# Nanobody design against a HIT domain-containing protein

The target was a HIT domain-containing protein from Candidatus Woesearchaeota.

Target sequence: MKDPYAHLNIRSFTFWDLYLHEQQYPYVGRSYAWAKRDANTVLEITAQEREELYTLIIPAWWKVLKQLFNPDRPNIACFGNEAPHLHYHLIPRYRHNVFVQGIPFTDPKPDKNYAPYEKRVLPVEVLCHIKEEMQSTIEKIVEELVSSQGDKTSFK

Starting nanobody, numbered sequentially like the target: QVQLQESGGGLVQPGGSLRLSCSASGSIFSKLSMGWYRQALGKQRELVANISSRGYTYYIDSVKGRFTISRDNAKNMVYLQMNSLKPEDTAVYFCNAMSAFSVEGDDSGAYWGQGTQVTVSS

Backbone model:
């Protein structure tokens, strides 16, 4: 069975897949982490899933976005109403415009909830371009994070 | 380093047409998004139309169906065909070029022409 969102997959991790969300306007780099295990709600999350998500995936995602677009604040949420499967929304908030293919992306109320927002249909080639830039940036960042997580203080 | 030069502005009656042209210097033209902004007297500069490096077009609502943006990568040219012109279209029109991703306030991501006056008056 083919993944209909494979063209938006940024990176596969041990317990999660990181996807670019197809609704990029107005939050460029908006993503979601999709659990590989058949799990429904956040109450089913395992310790290993939490550890990978919080110590590696979310930090890597944020560092990628800071380098590319300089967002101001992450909004991170687990809902699941429309898609009843364990996944986390990773939504960057901006106090400035980001120009994507010359078009200004404007966060209308960065001090308020991310929804509602003006929905715009973007061509798949624009979405793929954003995804490819995040893909090319994330690998070195993940390597650096994994290396730093391996450092431990000796107690003896 | 990209230099942009506009032409084609002028005085026209309501309902008339004008075609703006913008020539760009530099070998990276095909990798840039190109656009037209306008600034009416006493107002802020606003985007009018944009064409991405891959040909995706965008227009503000007030010009949809009347204006057409196009580009010729072989000649390093971008055009704005303006039909059914109205007095409220009167402004200085600026050619703009940007890389695919640019953060507002970053001086290295955008290039501007000097502008060309369009006046729609009876």

All structures and effects on binding described here were computed, and none has been tested by experiment.

## CDR2 and the CDR3 contact with the target's helices

In trial 1, R54L was predicted to favor complex formation. The binder's R54, in CDR2, had only grazed the target's E125 and H129, and the leucine made similarly marginal contact with the target's Q101 and E125. Arginine can pair with glutamate, but no salt bridge had formed here, so a smaller, uncharged side chain may have had little to give up. The contacts did not otherwise explain the gain. R54L was carried forward into the parent, the best design so far and the basis for the next trial.

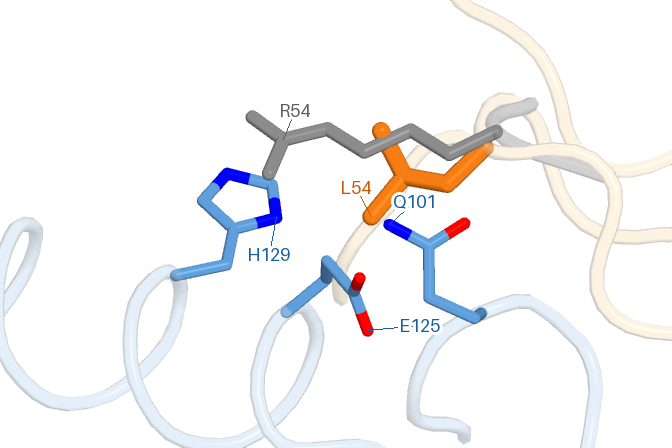
R54L near the target's Q101, E125 and H129, with the old side chain in gray, the new one in orange and target residues in blue. In every panel, a dashed line is a polar contact in that particular model; the text goes by what most predictions agree on, which may be fewer bonds.

Trial 2 combined L54T, Y58H and F101Y. Once these mutations were made, the predicted interaction was severely undermined, and the variant could not be placed reliably on the target. In the parent, L54 lay at the edge of the interface, Y58 of CDR2 rested against the target's I103, and F101 of CDR3 lay among the target's F69, V100, H129, I130 and E133. Each replacement was more polar and may have suited these largely nonpolar contacts poorly, but their effects could not be separated. The parent was kept.

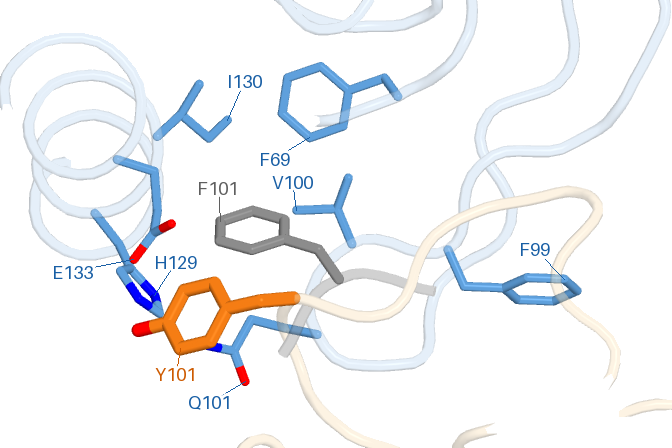
F101Y, laid onto the parent's pose, with the target's F69, V100, H129, I130 and E133 among the residues drawn.

Trial 3 scored F101I alone against the target and gave a predicted loss in affinity. The isoleucine still reached the target's F69 and E133, but not V100, H129 or I130. Elsewhere, the binder's N50 lost contact with the target's I103. In this parent, the smaller side chain apparently covered too little of the surface that the ring had occupied, and F101 was retained.

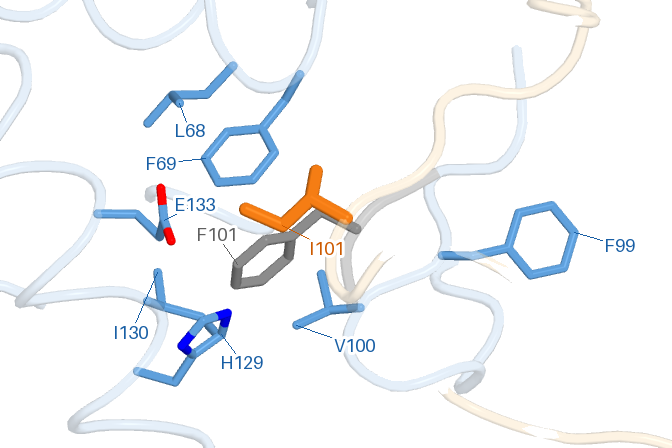
F101I beside the target's F69, V100, H129, I130 and E133.

## CDR1 and CDR3 along the target's strand and loops

The trio tested in trial 4, S33T, S102Y and G105R, likely favored complex formation. In CDR3, Y102 preserved the serine's backbone hydrogen bond with the target's F99 and also laid its side chain against that aromatic residue. The binder's G105 had made no lasting contact, whereas R105 formed a salt bridge with the target's D72 and both touched and hydrogen-bonded to H96. In CDR1, T33 only brushed the target's Q101 and G102, giving up the serine's closer contact with Q101 and its hydrogen bond to the G102 backbone.

CDR2 adjusted as well. Its N50 moved a hydrogen bond from the backbone of the target's Q101 to that of G102, and S53 lost its bond to Q101, while L54 settled against Q101 and Y56 reached the target's V126. The added aromatic contact and charge pair were plausible sources of the gain, but this trial could not divide the credit. All three mutations were carried forward.

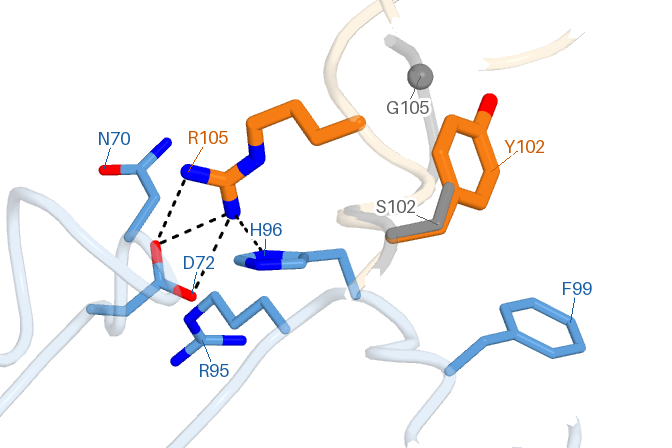
S102Y and G105R with the target's D72, H96 and F99 and their neighbors.

Trial 5 returned to F101I. Once it was made in the new parent, the modeled interaction was strengthened. The isoleucine again lacked the phenylalanine's contacts with the target's V100 and I130, but this time it held H129 along with F69 and E133. The mutations from trial 4 may have seated the loop so that a compact, branched side chain fitted better, although the contacts alone did not show why it should surpass phenylalanine. The same substitution had thus given opposite results in two backgrounds, a reason to retest a rejected mutation after its neighbors change. I101 joined the parent.

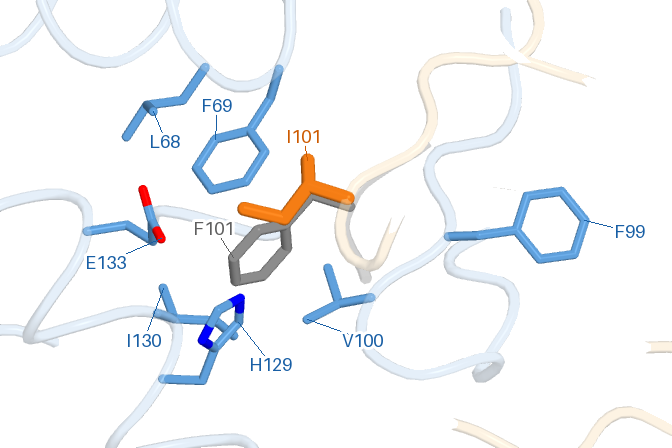
F101I in the later parent, beside the target's F69, V100, H129, I130 and E133.

The variant in trial 6, A100L with E104A, showed a large predicted loss in affinity. Both CDR3 positions kept their backbone hydrogen bonds, 100 with the target's Q101 and 104 with its N97. The leucine added contacts with the target's Q101 and H129, but the alanine lost the glutamate's additional hydrogen bond to N97, and the binder's L54 came away from Q101. Crowding by the leucine, loss of the polar bond, or both could have been responsible. Neither mutation was kept.

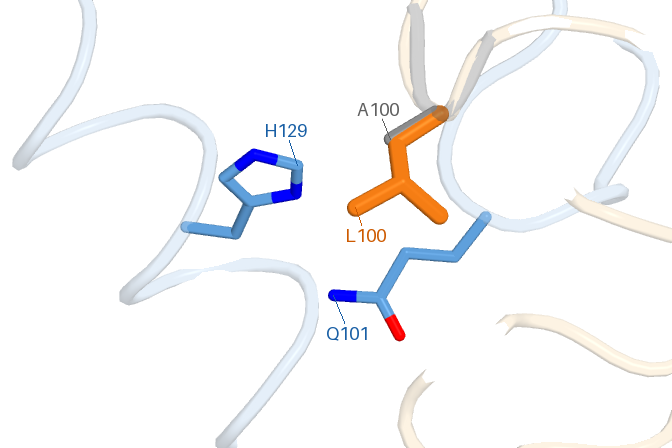
A100L next to the target's Q101 and H129.

In trial 7, Y102G and R105N together were predicted to disfavor complex formation strongly, and no dependable binding geometry emerged. Glycine removed the ring that had rested on the target's F99 and probably loosened a stretch of backbone that hydrogen-bonded to it. Asparagine, shorter than arginine and neutral, could not reproduce the salt bridge with the target's D72. The result suggested that at least one of these binder side chains mattered, without showing which. The parent stayed unchanged.

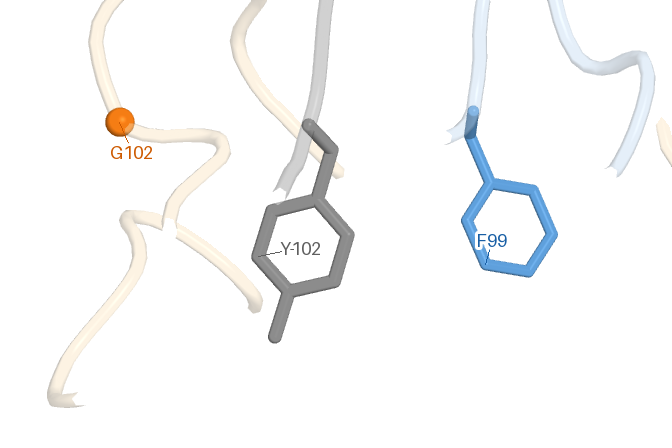
Y102G, laid onto the parent's pose, opposite the target's F99.

Once I101K was made in trial 8, the predicted interaction was badly undermined, leaving the binder's position uncertain. The isoleucine had sat against the target's F69, H129 and E133. A nearby glutamate might seem to invite lysine, but the site also contained nonpolar side chains, and the cost of taking a charge out of water probably exceeded any attraction to E133. I101 was retained.

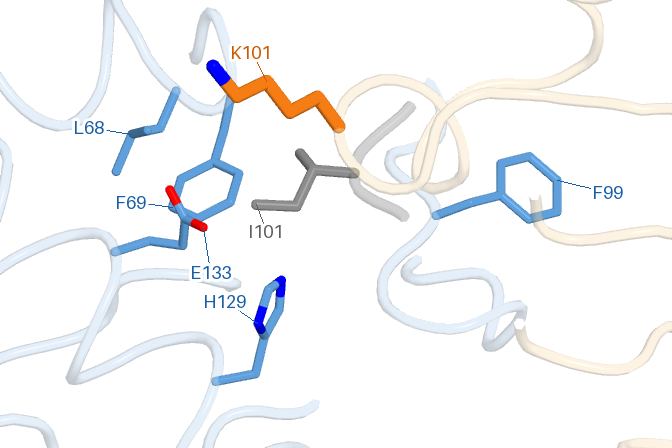
I101K, laid onto the parent's pose, among the target's L68, F69, F99, H129 and E133.

Trial 9 scored the reversion T33S and gave a computed loss in affinity. The serine recovered its contact with the target's Q101 and its hydrogen bond to the G102 backbone, and the binder's N50 and S53 again bonded to Q101. In exchange, N50 lost its bond to G102, while S52 lost a hydrogen bond to Q101 and L54 its close contact with that residue. Threonine therefore seemed to act indirectly, supporting a better arrangement of CDR2 while scarcely meeting the target itself. T33 stayed.

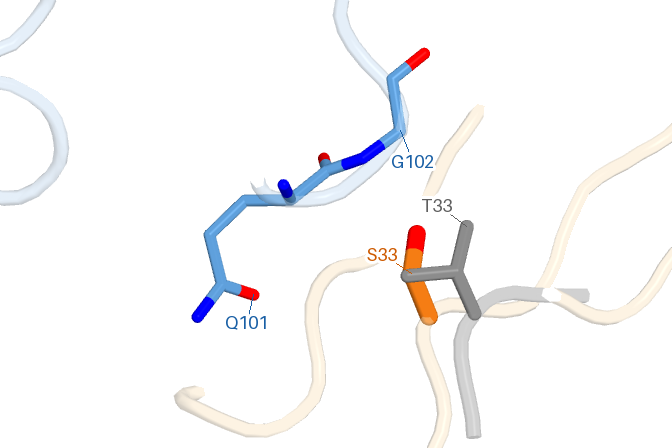
T33S beside the target's Q101 and G102.

S99P and D107G, paired in trial 10, likely favored complex formation. Neither CDR3 position touched the target consistently before or after, so the contacts offered no explanation. Proline restricts the backbone and might have held the loop nearer its bound shape, while glycine removed a negative charge and allowed a wider range of turns. Either could have contributed, and both were carried forward.

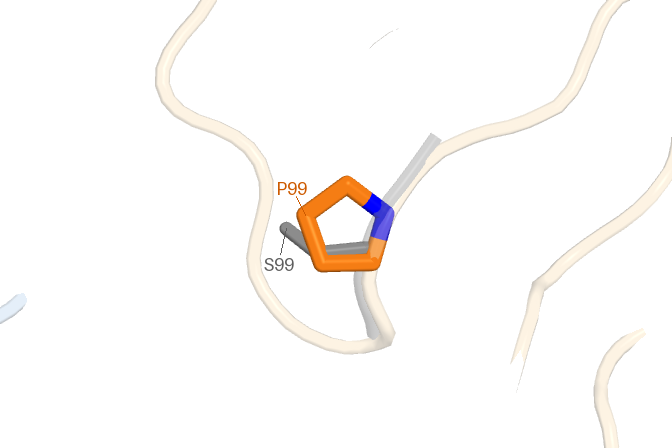
S99P, with no target residue close enough to be drawn.

## CDR2 and CDR3 around the target's Q101

Once S52H was made in trial 11, the modeled interaction was greatly weakened. The serine, in CDR2, had both touched and hydrogen-bonded to the target's Q101. Histidine kept the contact but lost the bond, and the binder's L54 also parted from Q101. The site appeared to need a small side chain with a precisely placed hydroxyl, which the bulkier ring could not imitate. S52 was retained.

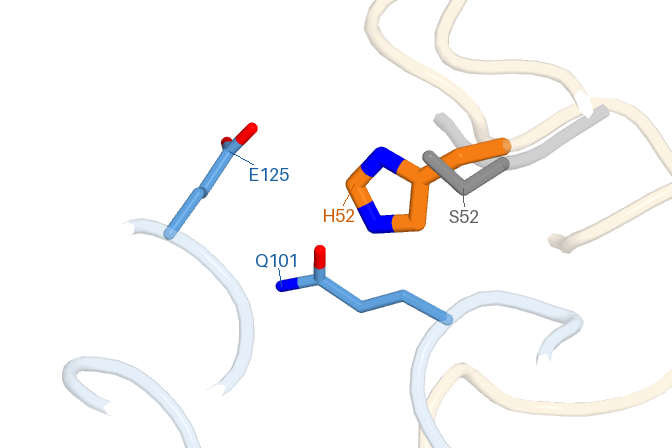
S52H near the target's Q101 and E125.

Trial 12 scored S52T, I101H and V103L together and gave a large predicted loss in affinity, with no well-defined complex. Threonine added a methyl group beside the hydroxyl that had bonded to the target's Q101. Histidine brought a polar ring to the site at the target's F69, H129 and E133, and leucine enlarged a CDR3 side chain that had fitted against F69 and H96. Any of these might have disturbed the fit, and none could be singled out. The parent was kept.

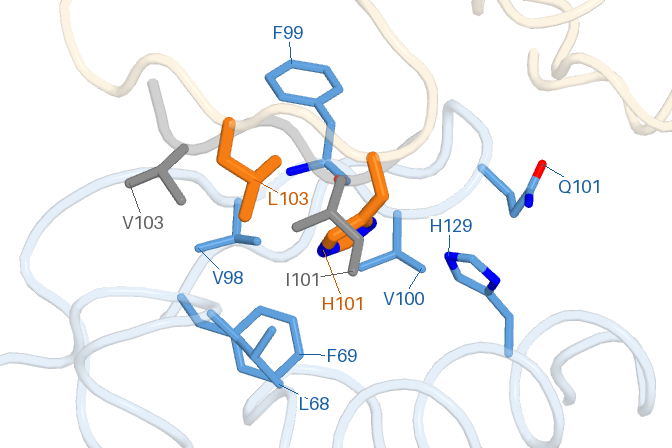
I101H and V103L, laid onto the parent's pose, with the target's F69, V100 and H129 among the residues drawn.

In trial 13, N50S likely disfavored complex formation. Like the asparagine, the serine touched the target's G102 and hydrogen-bonded to its backbone, so the direct contacts did not account for the result. The binder's L54, however, lost its contact with the target's Q101, as it had in trials 6, 9 and 11. The longer asparagine may have helped to position the rest of CDR2, and it was retained.

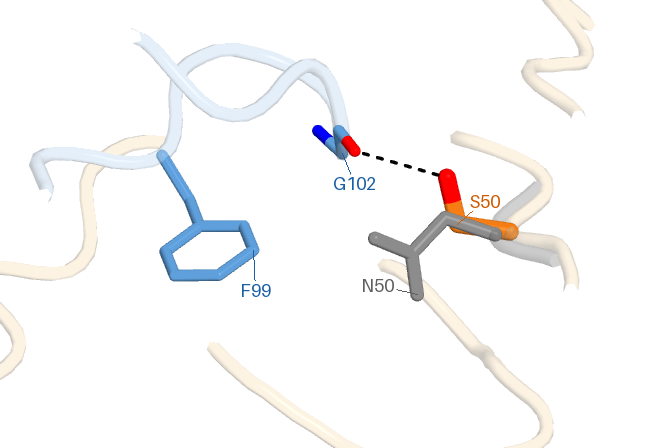
N50S beside the target's F99 and G102.

Once Y56I was made in trial 14, the predicted interaction was strengthened. The tyrosine, in CDR2, had rested against the target's I103 and P123. Isoleucine preserved both contacts and also reached the target's Q101. A branched aliphatic side chain probably suited the nonpolar I103 and P123 while fitting closer to Q101 than the long, flat ring had. I56 entered the parent.

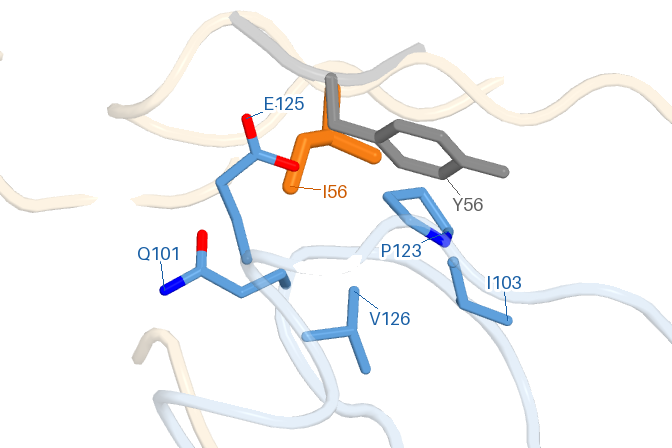
Y56I with the target's Q101, I103 and P123 and the nearby E125 and V126.

Trial 15 scored A100T and gave essentially no change in predicted affinity. The threonine kept the alanine's backbone hydrogen bond with the target's Q101 and added contact with that residue, to no evident benefit. This CDR3 position seemed to contribute mainly through its backbone and to tolerate a modest increase in size. The parent kept A100.

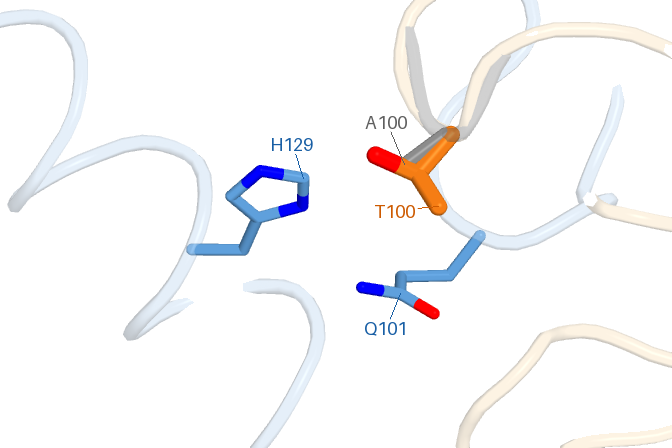
A100T next to the target's Q101 and H129.

## The interface as a whole

The best design was the variant from trial 14, carrying S33T, R54L, Y56I, S99P, F101I, S102Y, G105R and D107G. Its interface was modeled with confidence, and it was predicted to bind far better than the starting nanobody.

Final sequence: QVQLQESGGGLVQPGGSLRLSCSASGSIFSKLTMGWYRQALGKQRELVANISSLGITYYIDSVKGRFTISRDNAKNMVYLQMNSLKPEDTAVYFCNAMPAIYVERDGSGAYWGQGTQVTVSS

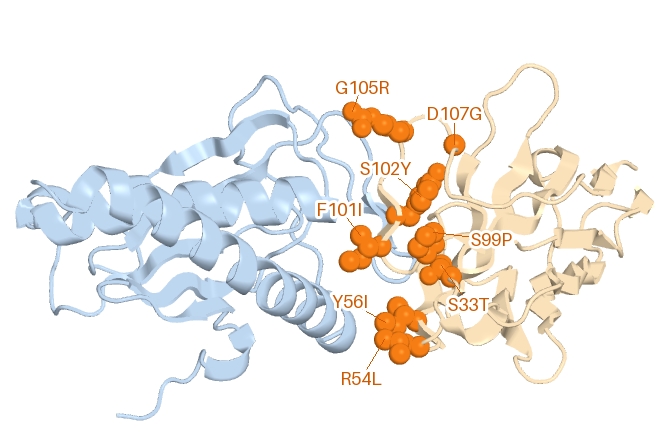
The final complex, with the target in pale blue, the binder in pale orange and the side chains that differ from the start as orange spheres.

The predictions favored a CDR3 that ran alongside the target's strand, with the backbones of binder A100, Y102 and E104 hydrogen-bonded to target Q101, F99 and N97, respectively. Alanine or threonine served at 100, and the glutamate at 104 made a further bond to N97. The best design covered the target's F99 with M98 and the aromatic Y102, and set the compact V103 against the target's F69 and H96. Binder position 101, facing target F69, H129 and E133, called for a hydrophobic side chain, with the choice between isoleucine and phenylalanine depending on the background. R105, P99 and G107 were each adopted as part of a group and were not among the final contacts, so their individual value remained uncertain.

Around the target's Q101 and G102, the predictions favored asparagine at binder position 50 and a small serine at 52 for hydrogen bonding, apparently supported by threonine at 33. Aliphatic side chains were preferred at 54, against the target's Q101, and at 56, against Q101, I103 and P123. The binder's Y58 and framework L47 covered the target's P104.

The clearest things to avoid were a positive charge at binder position 101 and a bulky ring at 52, followed by serine at 33 or 50. Removing the tyrosine at 102 together with the arginine at 105 was also strongly disfavored, as was combining leucine at 100 with alanine at 104. Added contact was not sufficient by itself, and the predictions consistently went against variants in which L54 drew away from the target's Q101.